# Side-chain swaps in a minibinder against a thioesterase-like protein

The target is the fluoroacetyl-CoA-specific thioesterase-like domain-containing protein.

Target sequence: MLETGIKGKDTVKVVSENTAAAVGSGTLLVFATPAMIALMEKTACNSVMPFLEEGCGTVGTMLNVKHMAATPVGMTVTCESELIETDGRRLVFKVTASDEAGVIGEGTHERFIVNNEKFQNKADQKGK

Starting binder sequence: GRKARLRARFARLMERIRKKAEAAKDPDFDFAELAGQFARALERVSGDPDRMERQVRRLERFFETHLKPYLESVAAQ

Computed backbone of the complex, before any changes:
């Protein structure tokens, strides 16, 4: 069983490809909200990966986050995560994203521990 | 023996992480906490040399693919 308090940290540079305009989530050349969410998921996922049983991973099930400030191309966004609750295979993370000027987004994120092969096979069966 | 070689391999990984963390000078990166987590993960499987080796490989891969690039990026700033 994973212990609460596991922390993750990851970064991404804001580039033309991860702006709202580029991903279609808005019209401006600023860090896209979907890109911030992807960074938050990646950060949380990676933070627990070394401690899972072999062949296991996690899948995202919920995000409840606010994107409170814009970040222009050229800056760096850093995400920090902390595992704050476990309940069997259910994991709850606190996630915070910041740029060089301060916090730009925060909230909670839930993931479930899965056996990678079994989960993938079940998902594939839905397709037929 | 094999277990001793795996412990030496783990120690070398920890030293590589420590050096990168020192170079990065990231005040929010707690090497001592991470080292404790890695040591506990290895201890959980230390009774089985095959699982111990796979765990060391998983931790090495995690360093190479995630921690090292992160710490090098911070150091470059």

All structures and binding effects described here are computed predictions, not laboratory measurements.

Mutant 1. For R44I with S73N, the model predicts impaired binding. In the starting design, which is the first baseline, R44 on helix 2 only grazes target F51, and S73 on helix 3 only grazes target T11. The mutant cannot be placed on the target with confidence. Such faint original contacts do not explain the loss, and neither swap can be singled out.

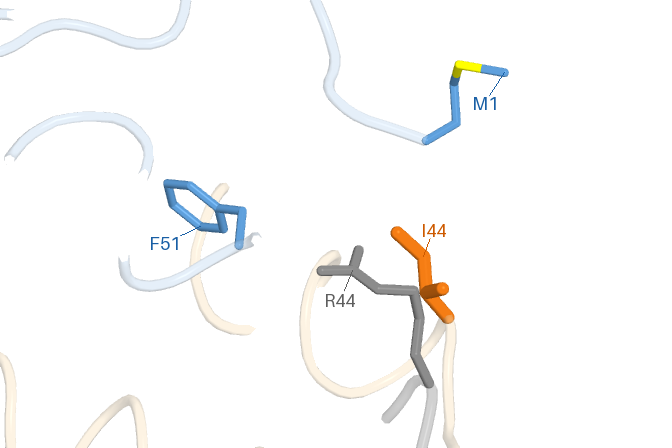
R44I beside target M1 and F51, with the old side chain in gray, the new one in orange and the target's residues in blue. In every panel, a dashed line is a polar contact in that particular model; some don't hold up in repeat predictions, and the text doesn't count them.

Mutant 2. The F62Q variant's affinity is estimated to be lower than that of the baseline. F62, on the binder's helix 3, rests against target N46 and P50, and with glutamine there no reliable binding arrangement emerges. Aromatic rings pack well against proline, so a smaller, polar side chain probably gives up a useful surface.

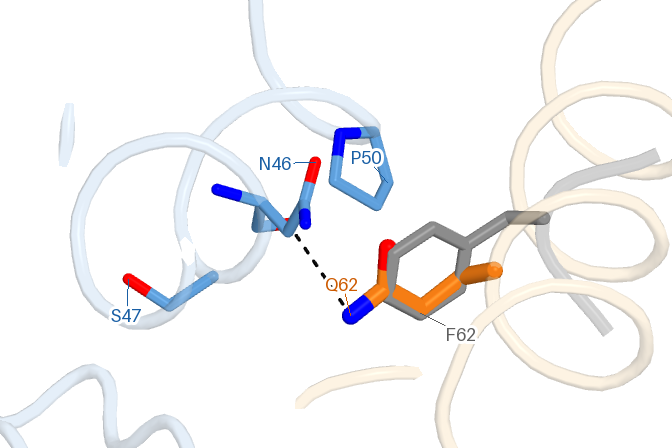
F62Q with target residues N46, S47 and P50.

Mutant 3. Once F38Y and L59Y are in the sequence, affinity is expected to be lower. F38 on helix 2 lies against target F51, while L59 on helix 3 just reaches target P50. The mutant's position on the target is uncertain. A buried hydroxyl at 38 or extra bulk at 59 could disturb this nonpolar patch, but the pair does not separate those possibilities.

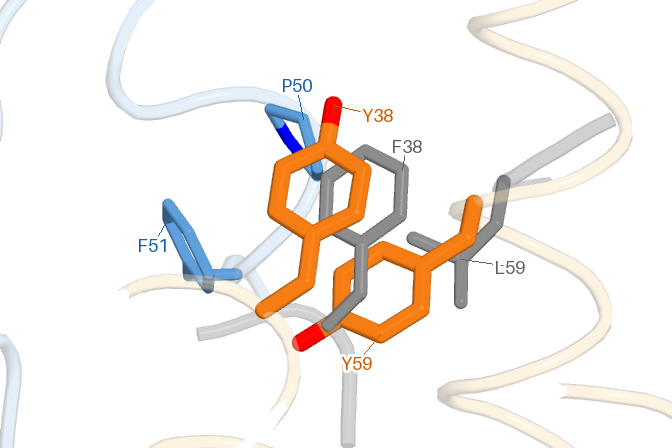
F38Y and L59Y with target P50 and F51.

Mutant 4. If Q55R and L59M are introduced into helix 3, binding is predicted to improve greatly. Binder Q55 hydrogen-bonds to the backbone of target P50. R55 instead bonds to the backbone of target F51, packs against that residue and forms a salt bridge with target E53. M59, like the leucine before it, hardly meets P50. Elsewhere, binder E33 gains a salt bridge to target K7, binder Q37 bonds to the backbone of target G5, and binder F38 reaches target P50, while binder R54 loses its salt bridge to target E54. Arginine's richer contacts offer a plausible explanation, but the credit belongs to the pair. Both swaps enter the baseline.

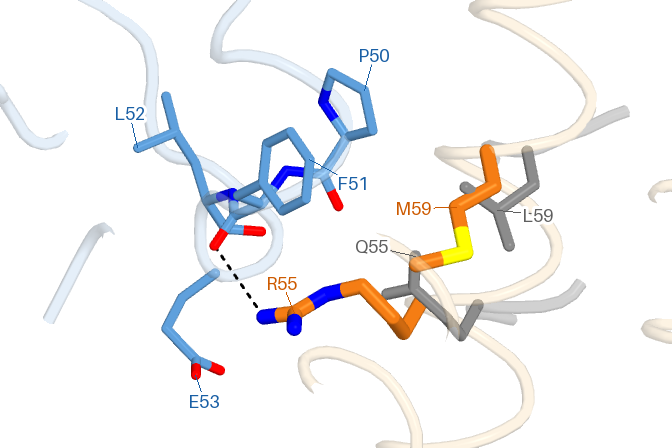
Q55R and L59M with target P50, F51, L52 and E53.

Mutant 5. For F62W, the model predicts essentially unaltered binding. Tryptophan keeps the packing against target P50 and trades the packing on target N46 for a hydrogen bond to its backbone. Read alongside F62Q, this suggests that an aromatic face over the proline is what matters, and that either ring supplies one. The baseline keeps F62.

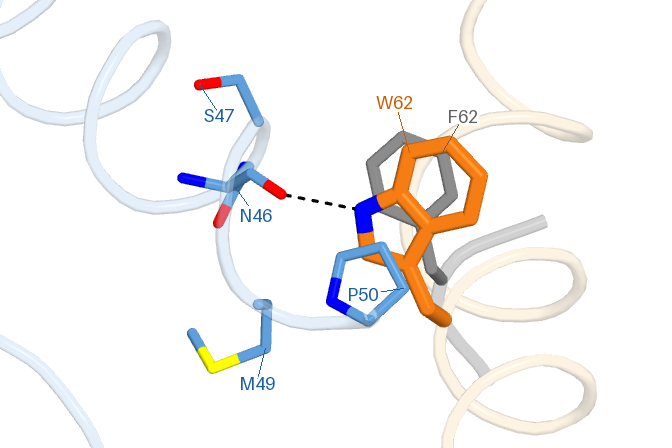
F62W with target N46, S47, M49 and P50.

Mutant 6. The affinity of the variant carrying A39E and R55K is estimated to be close to the baseline's. Position 39, on helix 2, makes no lasting target contact with either side chain. K55 gives up arginine's salt bridge to target E53 and its packing on target F51, but hydrogen-bonds to the target backbone at P50, F51 and L52. Those bonds may compensate, since backbone carbonyls are good partners for lysine's charged tip. Neither swap is kept.

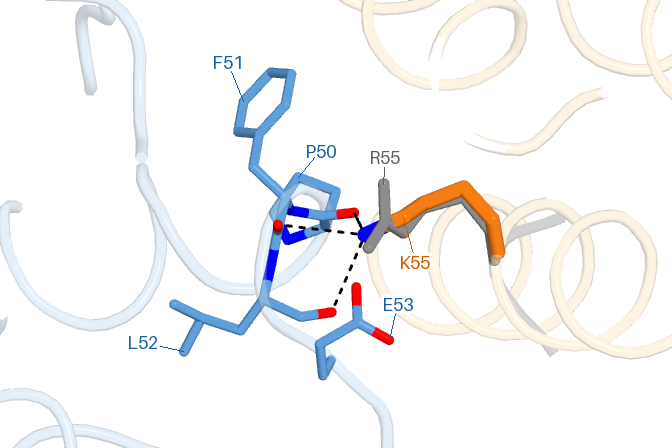
R55K with target P50, F51, L52 and E53.

Mutant 7. Once R40Y is in the sequence, predicted affinity is much lower. R40, on helix 2, forms a salt bridge with target E3, whereas the mutant has no dependable modelled placement. Tyrosine is uncharged and more rigid, so the lost charge pair is a likely cause, although a poor fit of the ring could also contribute.

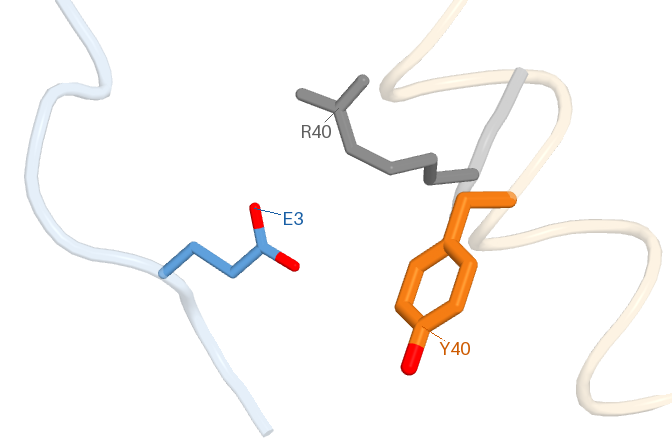
R40Y with target E3.

Mutant 8. If D26M is introduced, binding is expected to weaken. D26 sits in a binder loop and pairs with the positive charge of target K9. Methionine cannot form that salt bridge and only brushes the lysine. The likely cost is a polar contact with K9 that nothing replaces.

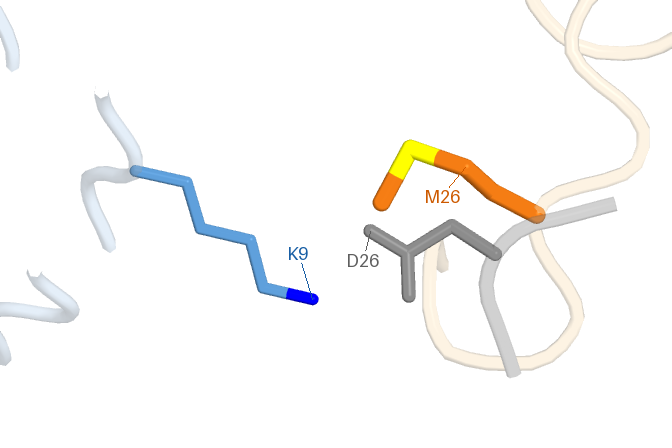
D26M with target K9.

Mutant 9. For A41K with H66Q, the model predicts severely impaired binding. A41 on helix 2 fits against target F51, and H66 on helix 3 both packs against target N46 and hydrogen-bonds to it. The mutant complex is too uncertain for its contacts to be read. Lysine may be too long and too charged for alanine's place, but the loss of histidine could matter as well.

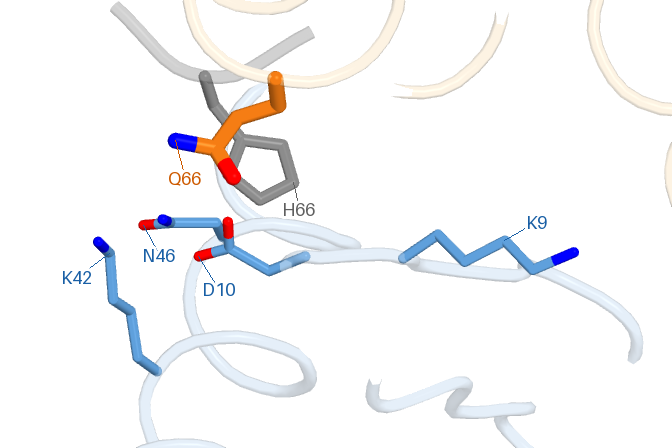
H66Q with target K9, D10, K42 and N46.

Mutant 10. With R54E and H66L, affinity is estimated to be far below the baseline's. Binder R54, on helix 3, lies against target E54. A glutamate still packs there but brings two negative charges together. Binder L66 stays against target N46 and loses histidine's hydrogen bond. Repulsion and the missing bond are both reasonable explanations, and their shares are unknown.

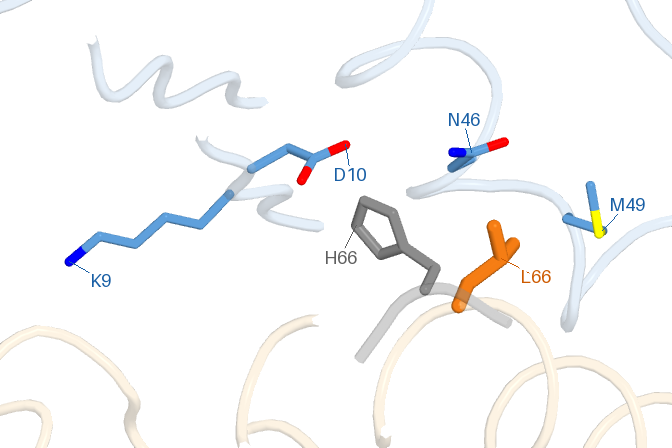
H66L with target K9, D10, N46 and M49.

Mutant 11. Once D28T is in the sequence, affinity is predicted to be higher. In the binder's loop, D28 holds a negative charge close to target E80. Neutral threonine removes that pairing and hydrogen-bonds to target K9, with the backbone also taking part. Binder R44 gains packing against target E3, while binder D26 loses its salt bridge to K9. Relief of repulsion and the new bonds appear to outweigh that loss. D28T joins the baseline.

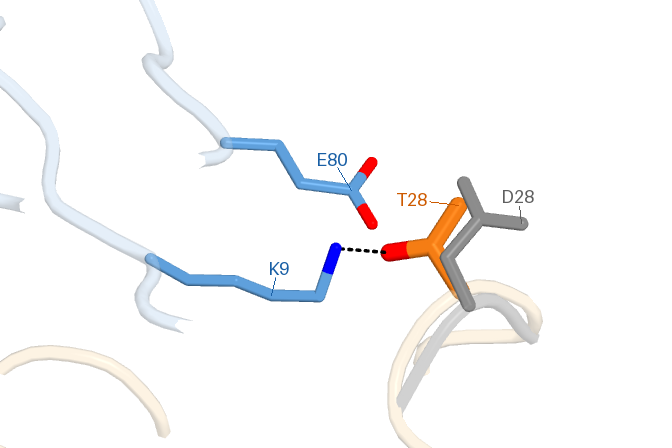
D28T with target K9 and E80.

Mutant 12. If D26E and S73V are introduced, modelled binding stays about the same. In this baseline, D26 makes only glancing contact with target K9, and the longer glutamate does no more. Valine at 73 packs against target T11, which serine only skims. An added contact, then, need not bring a net gain, and the baseline is unchanged.

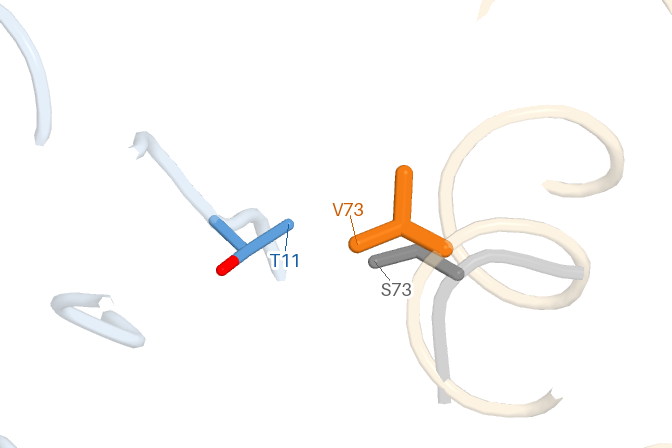
S73V with target T11.

Mutant 13. For R51K with H66R, the model predicts strongly impaired binding. Binder R51, on helix 3, forms a salt bridge with target E53, but the shorter lysine finds no steady partner. R66 keeps both the hydrogen bond and the packing with target N46. Binder D26 regains its bridge to target K9, and binder R55 loses a bond that it makes in the baseline to the backbone of target P50. The lost E53 bridge is a natural suspect, though arginine at 66 may carry a cost that the contacts do not show.

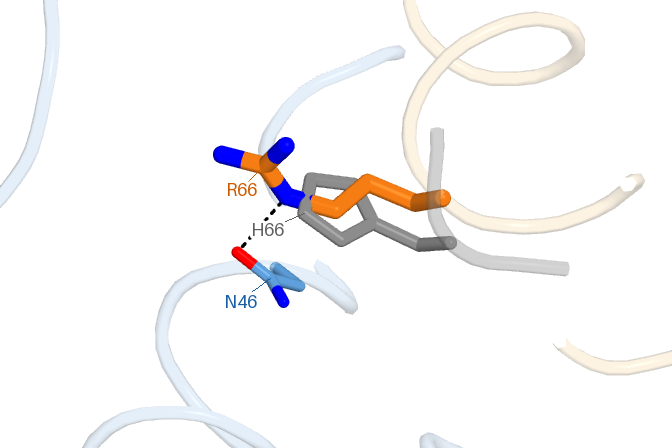
H66R with target N46.

Mutant 14. The R58W variant's affinity is estimated to be far lower than the baseline's. From helix 3, R58 hydrogen-bonds to the target backbone at M49, L52 and C56 and lies along target L52 and E53. Tryptophan retains only the M49 bond and packs against target M49 and P50 instead. Binder R44 also loses its packing on target E3, and binder R55 its bond to P50. This site appears to need arginine's ability to donate hydrogen bonds in several directions, which tryptophan cannot match.

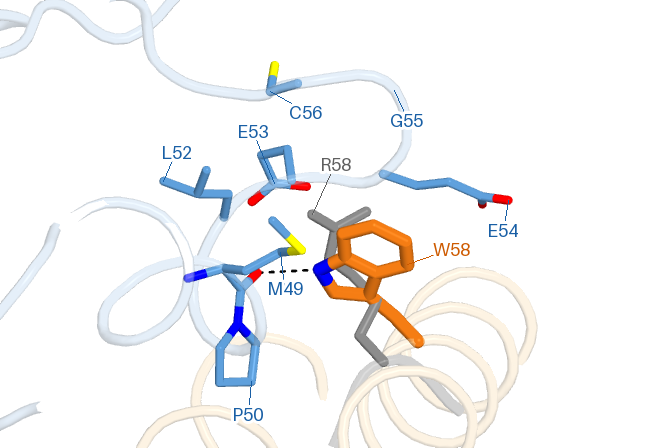
R58W with target M49, P50, L52, E53, E54, G55 and C56.

Mutant 15. Once F38L and R55K are in the sequence, expected affinity is roughly unchanged. Leucine preserves the packing against target P50 and F51, and K55 again bonds to the target backbone from P50 to L52. Binder R58 gains packing on target M49, while binder R40 and R44 lose theirs on target E3 and binder F62 its packing on target N46. At least alongside K55, position 38 seems not to require an aromatic ring. Neither swap is carried forward.

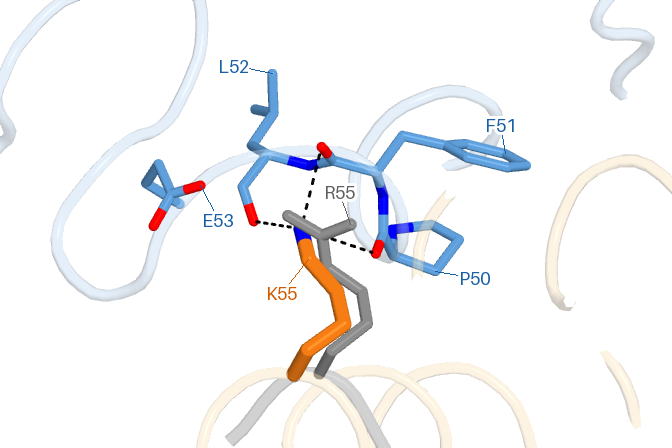
R55K beside target P50, F51, L52 and E53.

Mutant 16. If F38Q is introduced, binding is predicted to weaken sharply. Glutamine still lies against target F51 but no longer covers target P50, and binder R40 loses its packing on target E3. Leucine is similar in size and is tolerated in the previous mutant, so the likelier problem is a polar amide on a nonpolar surface.

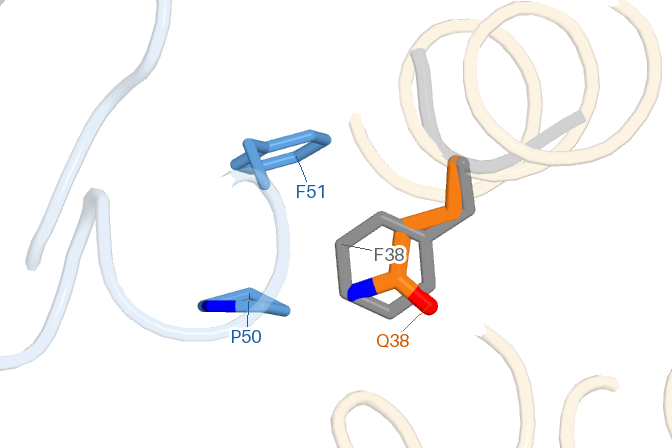
F38Q with target P50 and F51.

The best design in the series is mutant 11, which carries D28T, Q55R and L59M. It is predicted to bind far better than the starting design, and its interface is modelled with confidence.

Final binder sequence: GRKARLRARFARLMERIRKKAEAAKDPTFDFAELAGQFARALERVSGDPDRMERRVRRMERFFETHLKPYLESVAAQ

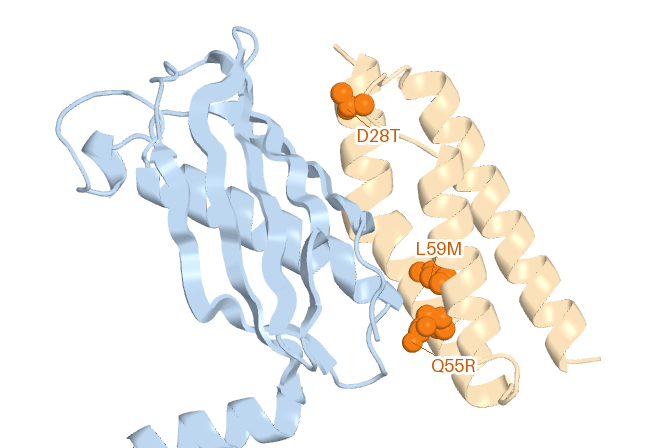
The whole final complex, with the target in pale blue, the binder in pale orange and the side chains changed by D28T, Q55R and L59M as orange spheres.

The predictions favor a binder that covers target P50 and F51 with nonpolar side chains. That means phenylalanine or perhaps leucine at binder position 38, and phenylalanine or tryptophan at 62, with glutamine avoided at both. Binder Q37 and A41 also lie against F51, although the case for keeping 41 small rests on a double swap.

Along the target stretch from M49 to C56, the predictions favor long, positive hydrogen-bond donors. Arginine at binder position 58 has the clearest support. Position 55 accepts arginine or lysine, each seen only alongside M59. Binder R51 and R54, facing target E53 and E54, are best retained, as is binder H66 against target N46. Their individual importance is unresolved, because they change only in pairs.

Elsewhere, the favored binder keeps R40 opposite target E3 and offers target K9 a polar partner from its loop, preferably through a neutral threonine at 28. It avoids acidic side chains near target E80, and probably near target E54, and it does not trade the arginines at 40 and 58 for aromatic bulk.